Client: My target is GrlR from Halomonas, a negative regulator of type III secretion. Where does my antibody Fv sit on it?

Target: MDNGLYAVHFRAAGDEGTGVVAISDGSVNGGDRSHYYQGKLEQNGQETRATLAVSQYNPAYDSIFGSAGNFEVEVSGPSSEKGFELTGSIKGNPSQKVNISGHYLKPLV

Starting Fv: VH: QVQLVQSGGEVKKPGASVKVSCKASGYTSDYSITSWVRQAPGQGLEWMGWIFGAYGLTKYAQKVQGRVSMTIDTHTSTANMELRSLRSDDTAVYYCAKYIQSPSNPLLGFVVAVWGQGTTVTVSS VL: DVVMTQSPLSLPVTLGQPASISCRSSQSLSSRRSLRRFSWFQQRPGQSPRRLIYKVSNRDSGVPDRFSGSGSGTDFTLKISRVEAEDVGVYYCMQDKEGVQTFGGGTKVEIK

Predicted complex (target, then binder):
Amino acid sequence: MDNGLYAVHFRAAGDEGTGVVAISDGSVNGGDRSHYYQGKLEQNGQETRATLAVSQYNPAYDSIFGSAGNFEVEVSGPSSEKGFELTGSIKGNPSQKVNISGHYLKPLV
Amino acid sequence: QVQLVQSGGEVKKPGASVKVSCKASGYTSDYSITSWVRQAPGQGLEWMGWIFGAYGLTKYAQKVQGRVSMTIDTHTSTANMELRSLRSDDTAVYYCAKYIQSPSNPLLGFVVAVWGQGTTVTVSS
Amino acid sequence: DVVMTQSPLSLPVTLGQPASISCRSSQSLSSRRSLRRFSWFQQRPGQSPRRLIYKVSNRDSGVPDRFSGSGSGTDFTLKISRVEAEDVGVYYCMQDKEGVQTFGGGTKVEIK
């Protein structure tokens, strides 16, 4: 997976959102209008595993999980140099499923 | 349990400023929202604004924008609301309300709500 | 700002009978996220307000099950299935779409 800026699209329980992340050497940092995300990627061939901490910085807007505040997601799935399609759940709440897709935008400066 | 205790009532002249404090005790995480709501005599509730303690992010009602400042002292767990350039129609009971995440289920968001006892501010010439 | 209009302004009720309070918003609250931003409050005589219902239909802790909320779009309703003496007070709807909170004008519930 190339280092760069990525657009991300996340979906859960009939709701969806978008954000932007910077990926650099397995580190993920990004956000949207109300939440920021920090985490790590681990790649094993064409398979990627990620753990993301999600924090609400603006309470004016909810997450796709409702008014969840702070939480972690654990996701895995196929990836390429320019994109990924990951599935998983909120850590500790396996019934709260999430899909995260991403596509490459630009190199980091 | 969380409790909110507000400062005592005040009498002010038009053009002055007032500062109302709201001290939290019990569970006092700065990852919480403190909202300020006022109620003029015989009237309904009017929102003034909120502050998100963890990041100091504020939002103010348009009617009081430019005249109000909201702060939190996280060391003392005390929220403050200052209203400047007071007018007679600022006469009201001023309430603070604190919204916190449920300790048992943070995924519910800010669903635990606690209100202070209110502070009477009287503006008269 | 979203204007919230309550009706009736005054609601005399007989003990043990149902009560219904309406609230209308000047803007639609039809998205799943904006519906999560609608609440009902109660203010008993001489007391601070307390929240009864959040996210349209969820009762706060300690709120009796005789209180229920419903609605979508521009129309919302608070129902009390059997009014008790402790239910006397003023009831307010509130929305906080995009973090801007606005209250309805209130409905005074009285025992007749």
């Amino acid at each position: 997976m190339d280092n760069g800026l990525y657009a991300v699209h996340f979906r859960a329980a009939g709701d969806e959102g978008t954000g932007v992340v910077a990926i650099s050497d397995g580190s993920v940092n990004g956000g949207d209008r109300s939440h920021y995300y920090q985490g790590k990627l681990e790649q094993n061939g064409q398979e990627t595993r990620a753990t993301l901490a999600v924090s609400q910085y603006n309470p004016a807007y909810d997450s796709i999980f409702g008014s969840a505040g702070n939480f972690e997601v654990e996701v895995s799935g196929p990836s390429s140099e320019k994109g990924f399609e990951l599935t998983g759940s909120i850590k500790g709440n396996p019934s709260q499923k999430v899909n995260i897709s991403g596509h490459y935008l630009k190199p980091l400066v | 349990q969380v409790q909110l205790v507000q400062s005592g009532g005040e009498v002010k002249k038009p053009g002055a400023s007032v500062k109302v404090s709201c001290k939290a005790s019990g569970y006092t995480s700065d990852y919480s929202i403190t909202s300020w709501v006022r109620q003029a005599p015989g009237q309904g509730l009017e929102w003034m604004g909120w502050i998100f303690g963890a990041y100091g992010l504020t939002k103010y009602a348009q009617k009081v924008q430019g005249r109000v400042s909201m702060t939190i002292d996280t060391h003392t767990s005390t929220a403050n609301m200052e209203l400047r350039s007071l007018r007679s129609d600022d006469t009201a009971v001023y309430y603070c309300a604190k919204y916190i995440q449920s300790p048992s289920n943070p995924l519910l968001g800010f669903v635990v709500a606690v209100w202070g006892q209110g502070t009477t501010v009287t503006v008269s010439s | 700002d979203v204007v919230m209009t309550q009706s009736p302004l005054s609601l005399p009720v007989t003990l043990g009978q149902p009560a219904s309070i309406s609230c209308r918003s000047s803007q639609s609250l039809s998205s799943r996220r904006s519906l999560r931003r609608f609440s009902w409050f109660q203010q008993r005589p001489g007391q601070s307000p307390r929240r009864l219902i959040y996210k349209v239909s969820n009762r706060d802790s300690g709120v009796p099950d005789r209180f229920s909320g419903s609605g979508s779009g521009t129309d919302f309703t608070l129902k009390i299935s059997r009014v008790e003496a402790e239910d006397v007070g003023v009831y307010y709807c509130m929305q906080d779409k995009e973090g801007v909170q606005t209250f309805g004008g209130g409905t005074k519930v009285e025992i007749k």

Consultant: Mainly on the target's loop-rich stretch from Gln56 to Phe71, with Ala13 to Asp15 and Ile90 alongside. Numbering runs sequentially along each chain, rather than by an antibody scheme. All structures and outcomes here are computed predictions, not measurements. Each variant is compared with the baseline, the best design so far.

Client: What does light G99Y do?

Consultant: Predicted binding is weaker. Light Gly99, in CDR-L3, just grazes target Ala60, and with tyrosine there the Fv has no reliable modelled placement. There may be too little room for a ring.

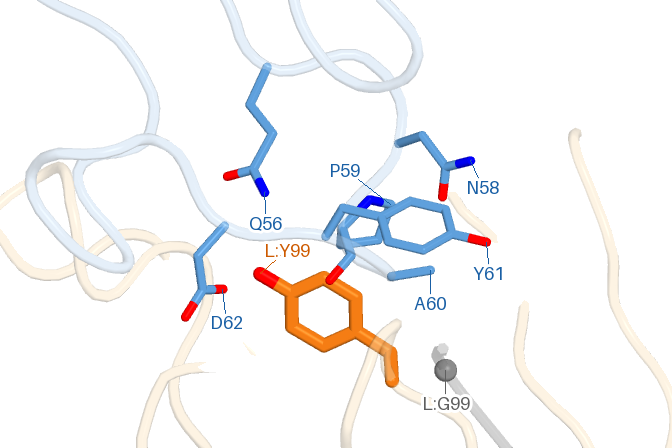
Light G99Y overlaid on the earlier pose near target Pro59, Ala60 and Tyr61, with the old side chain gray, the new one orange and target residues blue. The close-ups each come from a single predicted structure, whose polar contacts are dashed; a bond that most other predictions lack is treated as absent in the text.

Client: And next door, light E98D?

Consultant: Predicted affinity is essentially unchanged. The shorter acid rests against target Tyr61 as glutamate does, and heavy Trp50 adds contact with target Ala60. Either length seems acceptable, and the baseline keeps glutamate.

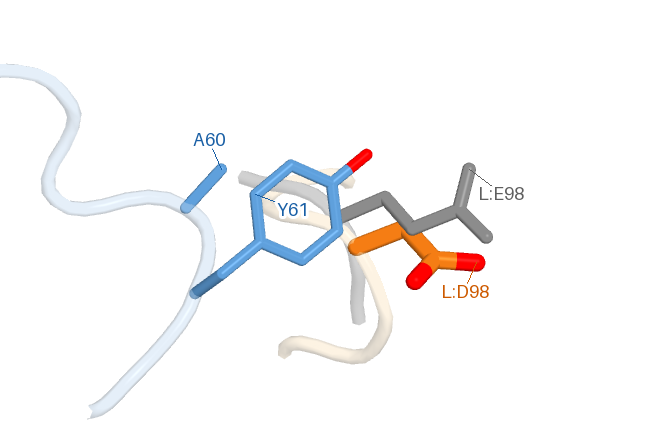
Light E98D beside target Ala60 and Tyr61.

Client: How about heavy F52W?

Consultant: It is predicted to diminish binding. Heavy Phe52, in CDR-H2, lies against target Tyr57 and Pro59. Tryptophan yields no dependable structure of the complex, so it is only an inference that its larger ring fits poorly.

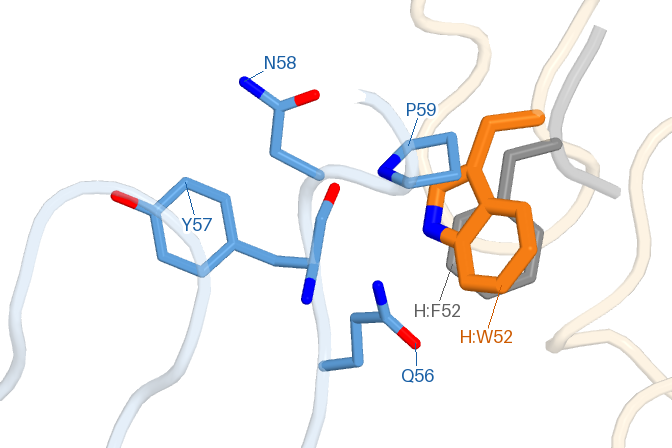
Heavy F52W with target Gln56 through Pro59.

Client: What happens with heavy W50N/L107I?

Consultant: The pair comes out behind in the prediction. In the baseline, heavy Trp50 covers target Pro59, while heavy Leu107 in CDR-H3 meets target Phe71, Ile90 and Asn93. The variant's placement is uncertain. Losing an aromatic face against proline could matter, as could isoleucine's different branching, but the effects cannot be separated.

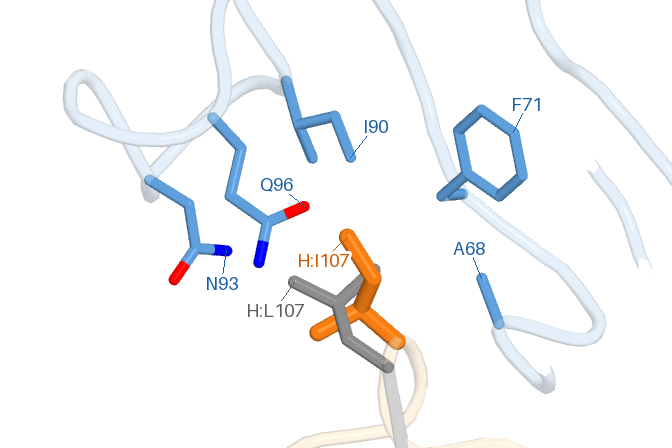
Heavy L107I near target Phe71, Ile90 and Asn93.

Client: And light R33H?

Consultant: Predicted binding stays about level, so the baseline stands. Light Arg33, in CDR-L1, forms a salt bridge with target Asp15, hydrogen-bonds to the backbone of target Glu16 and touches target Ile64. Histidine only brushes target Asp15 and Asp62. The arginine also sits near the target's own Arg33, so relief of repulsion may offset the lost contacts.

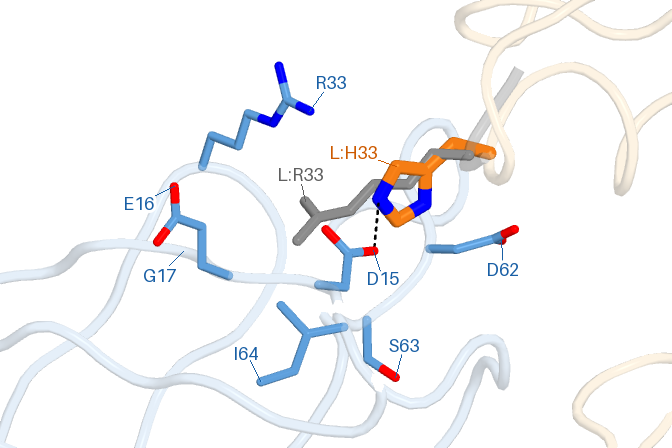
Light R33H among target Asp15, Glu16, Arg33, Asp62 and Ile64.

Client: What about heavy L57I/F110Y?

Consultant: Predicted affinity rises, and this becomes the baseline. Heavy Phe110 scarcely reaches target Gln56 and Ser67, whereas tyrosine, with its added hydroxyl, hydrogen-bonds to that glutamine. Heavy position 57 shifts its packing from target Asn58 to Tyr57. Meanwhile, heavy Tyr31 and Gln101 lose bonds to the target backbone. The new hydrogen bond plausibly helps, though neither substitution is tested alone.

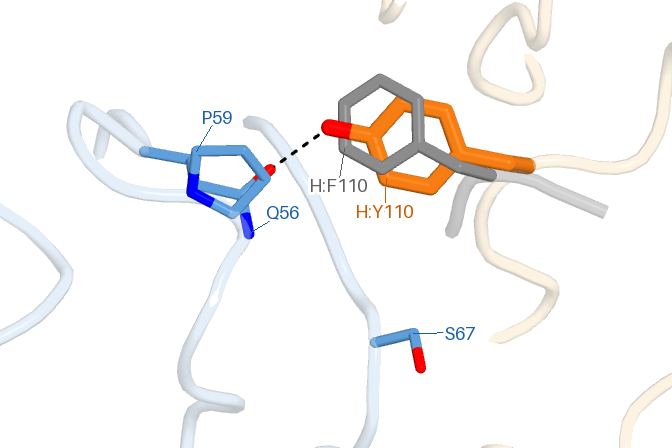
Heavy F110Y with target Gln56, Pro59 and Ser67.

Client: How does heavy Y31N with light R33K/R36S/K55Q fare?

Consultant: It comes out ahead in the prediction, and all four carry forward. Heavy Asn31, in CDR-H1, hydrogen-bonds to target Asn70, where tyrosine simply packs. Light Gln55, in CDR-L2, turns a glancing contact with target Ser67 into a hydrogen bond. Light Lys33 gives up arginine's bonds to target Asp15 and Glu16 but avoids the close approach to target Arg33, and light Ser36 loses contact with target Gly66. Neutral amides may suit these polar partners, but the gain belongs to the set.

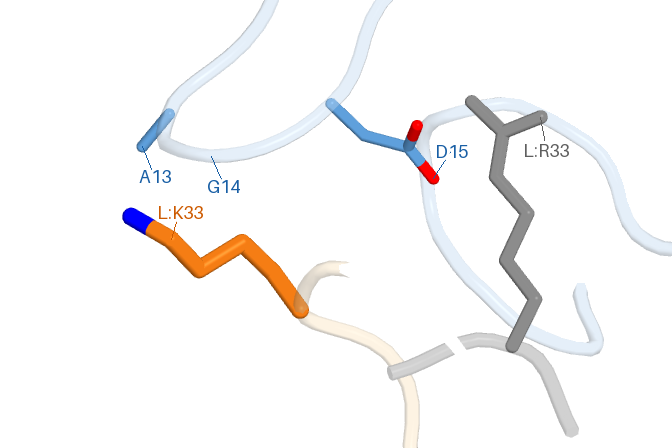
Light R33K near target Ala13, Gly14 and Asp15, with the old binder overlaid on the new pose.

Client: What does heavy L107D give?

Consultant: Predicted affinity falls. Leucine sits against target Ile90, Asn93 and Gln96, while aspartate hydrogen-bonds to target Ser67 and Gln96. Heavy Pro106 gains a backbone bond to target Ala68, but light Gln55 loses its bond to target Ser67. Polar contacts apparently cannot repay the cost of placing a charge by a largely hydrophobic patch.

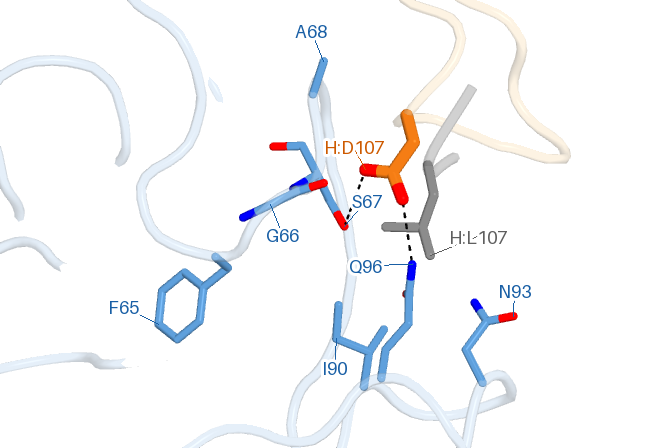
Heavy L107D with target Ser67, Ile90, Asn93 and Gln96.

Client: And heavy F52L/L107P?

Consultant: Predicted binding is much weaker, with no trustworthy pose. The substitutions remove both the ring lying on target Gln56, Tyr57 and Pro59 and the leucine reaching target Ile90. Proline might also distort CDR-H3, though either change could be responsible.

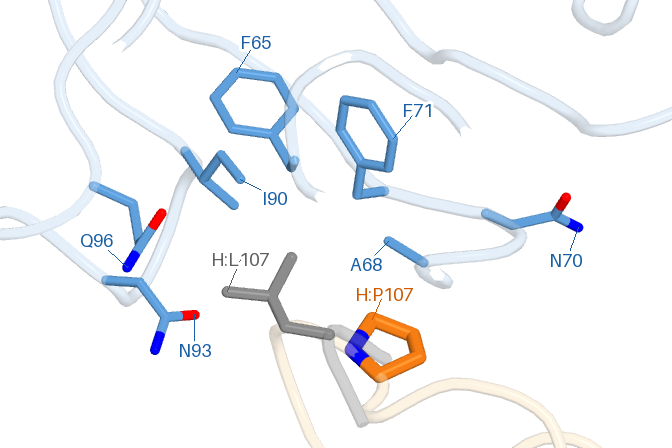
Heavy L107P overlaid on the earlier pose near target Phe71, Ile90, Asn93 and Gln96.

Client: What about heavy P106K/Y110F with light K33R/Q55K?

Consultant: This combination is predicted to diminish binding. Heavy Phe110 and light Lys55 forfeit the hydrogen bonds to target Gln56 and Ser67, respectively. Light Arg33 regains its salt bridge to target Asp15, along with its proximity to target Arg33. Heavy Lys106, like the proline, makes little contact. The result fits a useful role for the lost bonds without proving it.

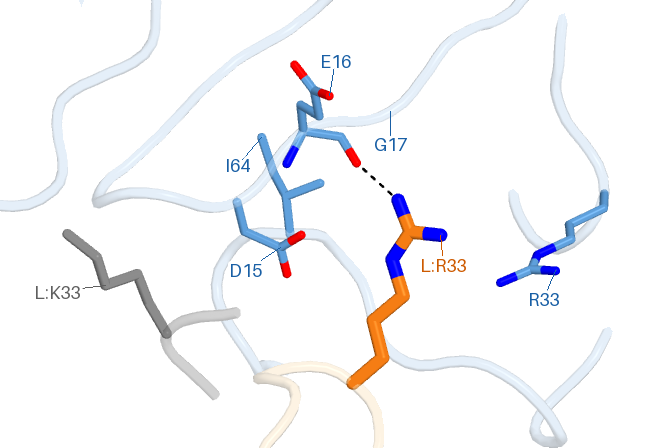
Light K33R near target Asp15, Glu16 and Arg33, with the old binder overlaid on the new pose.

Client: How does heavy L107F do?

Consultant: It is predicted to boost binding and joins the baseline. Where leucine contacts target Ile90, Asn93 and Gln96, phenylalanine nestles among target Phe65, Ala68, Phe71 and Ile90. Neighbouring heavy Pro106 also settles against target Gly69 and Asn70, making a backbone hydrogen bond to the glycine. The ring seems to fill the hydrophobic patch more fully and help seat the loop.

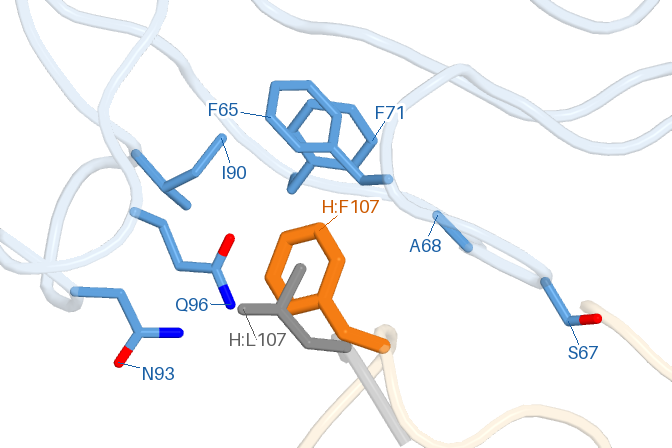
Heavy L107F among target Phe65, Ala68, Phe71 and Ile90.

Client: And heavy N31D/F52H/F107Y with light L35G?

Consultant: Predicted affinity falls sharply. Heavy Tyr107 retains target Phe71 and Ile90 but loses Phe65 and Ala68, perhaps because its hydroxyl suits the patch poorly. Heavy His52 keeps target Pro59 and bonds to the backbone of target Gln56, but leaves target Tyr57. Heavy Asp31 still bonds to target Asn70, and light Gly35 drops a marginal contact with target Asp62. Heavy Gln101 and Pro106 lose hydrogen bonds too. No single substitution can take the blame.

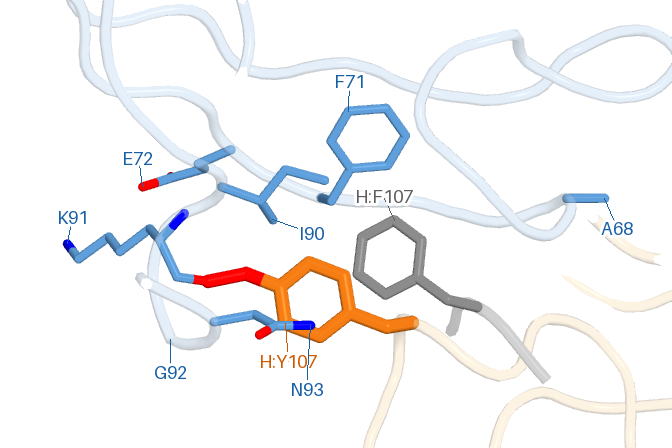
Heavy F107Y with target Ala68, Phe71 and Ile90.

Client: What happens with light S36R?

Consultant: Predicted binding is stronger, so the starting arginine returns to the baseline. Serine has no lasting contact, while arginine skims target Asp62, Gly66 and Ser67, and light Lys33 gains packing against target Asp62. Positive charge near that acid may help, but such faint contacts do not fully explain the gain.

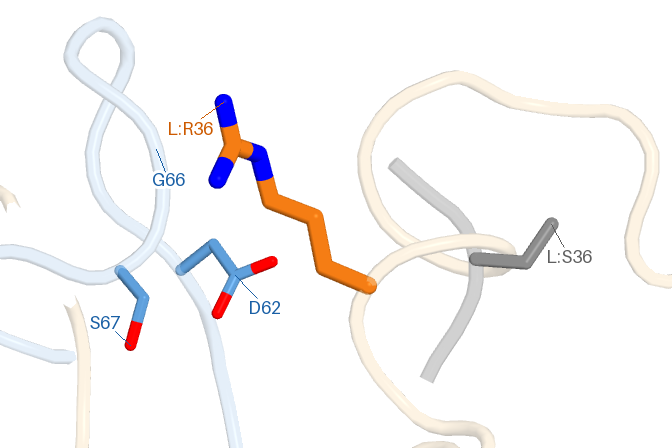
Light S36R near target Asp62, Gly66 and Ser67.

Client: And heavy F107G?

Consultant: It comes out far behind in the prediction. Without the ring, the packing against target Phe65, Ala68, Phe71 and Ile90 all but vanishes, and heavy Pro106 loses its hold on target Gly69. New contacts elsewhere, such as heavy Tyr55 against target Tyr57, do not compensate. Glycine probably leaves the patch uncovered and loosens the loop.

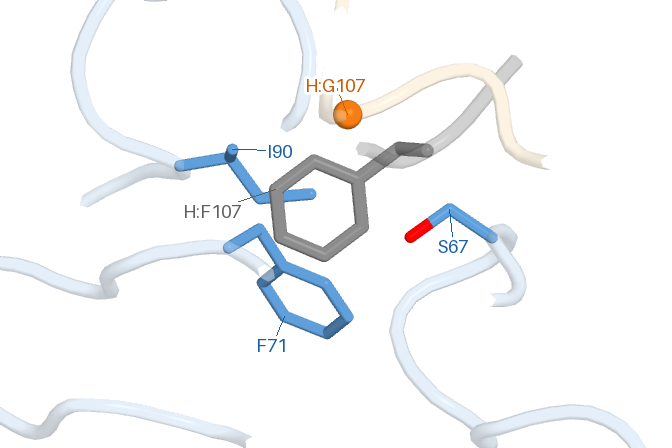
Heavy F107G near target Ser67, Phe71 and Ile90, with the old binder overlaid on the new pose.

Client: Which design is best overall?

Consultant: The one carrying heavy Y31N/L57I/L107F/F110Y and light R33K/K55Q. Its predicted binding is far stronger than the starting design's, and its interface is modelled with confidence.

Final Fv: VH: QVQLVQSGGEVKKPGASVKVSCKASGYTSDNSITSWVRQAPGQGLEWMGWIFGAYGITKYAQKVQGRVSMTIDTHTSTANMELRSLRSDDTAVYYCAKYIQSPSNPFLGYVVAVWGQGTTVTVSS VL: DVVMTQSPLSLPVTLGQPASISCRSSQSLSSRKSLRRFSWFQQRPGQSPRRLIYQVSNRDSGVPDRFSGSGSGTDFTLKISRVEAEDVGVYYCMQDKEGVQTFGGGTKVEIK

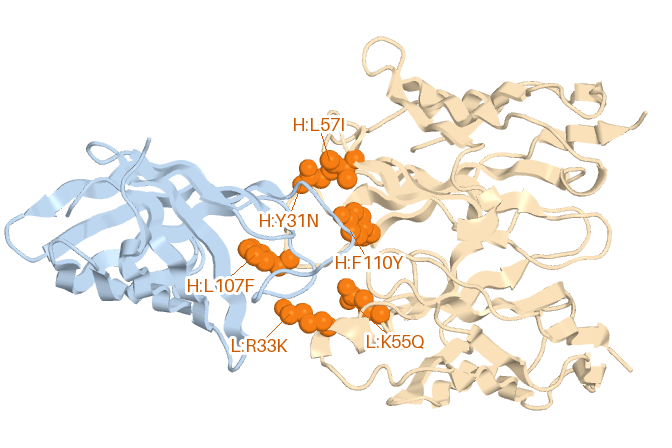
The final complex, with the target pale blue, the binder pale orange and side chains that differ from the start as orange spheres.

Client: So what does this target want from a binder?

Consultant: Most clearly, the predictions favor phenylalanine at heavy 107, against target Phe65, Ala68, Phe71 and Ile90. They also favor keeping the aromatic heavy Trp50 and Phe52 over target Pro59. Hydrogen bonds from heavy Tyr110, heavy Asn31 and light Gln55 to target Gln56, Asn70 and Ser67 look useful, although those substitutions succeed only in groups, and the last bond is not evident in the final complex.

Basic CDR-L1 residues appear to suit the target's acids: in the final model, light Lys33 pairs with target Asp15 and light Arg37 with target Asp62, and arginine is favored over serine at light 36. Light 33 tolerates histidine, and light 98 either acid.

The predictions argue against aspartate or glycine at heavy 107, tryptophan at heavy 52 and tyrosine at light 99. Isoleucine, proline or tyrosine at heavy 107, leucine or histidine at heavy 52 and asparagine at heavy 50 are also suspect, though they appear only in combinations.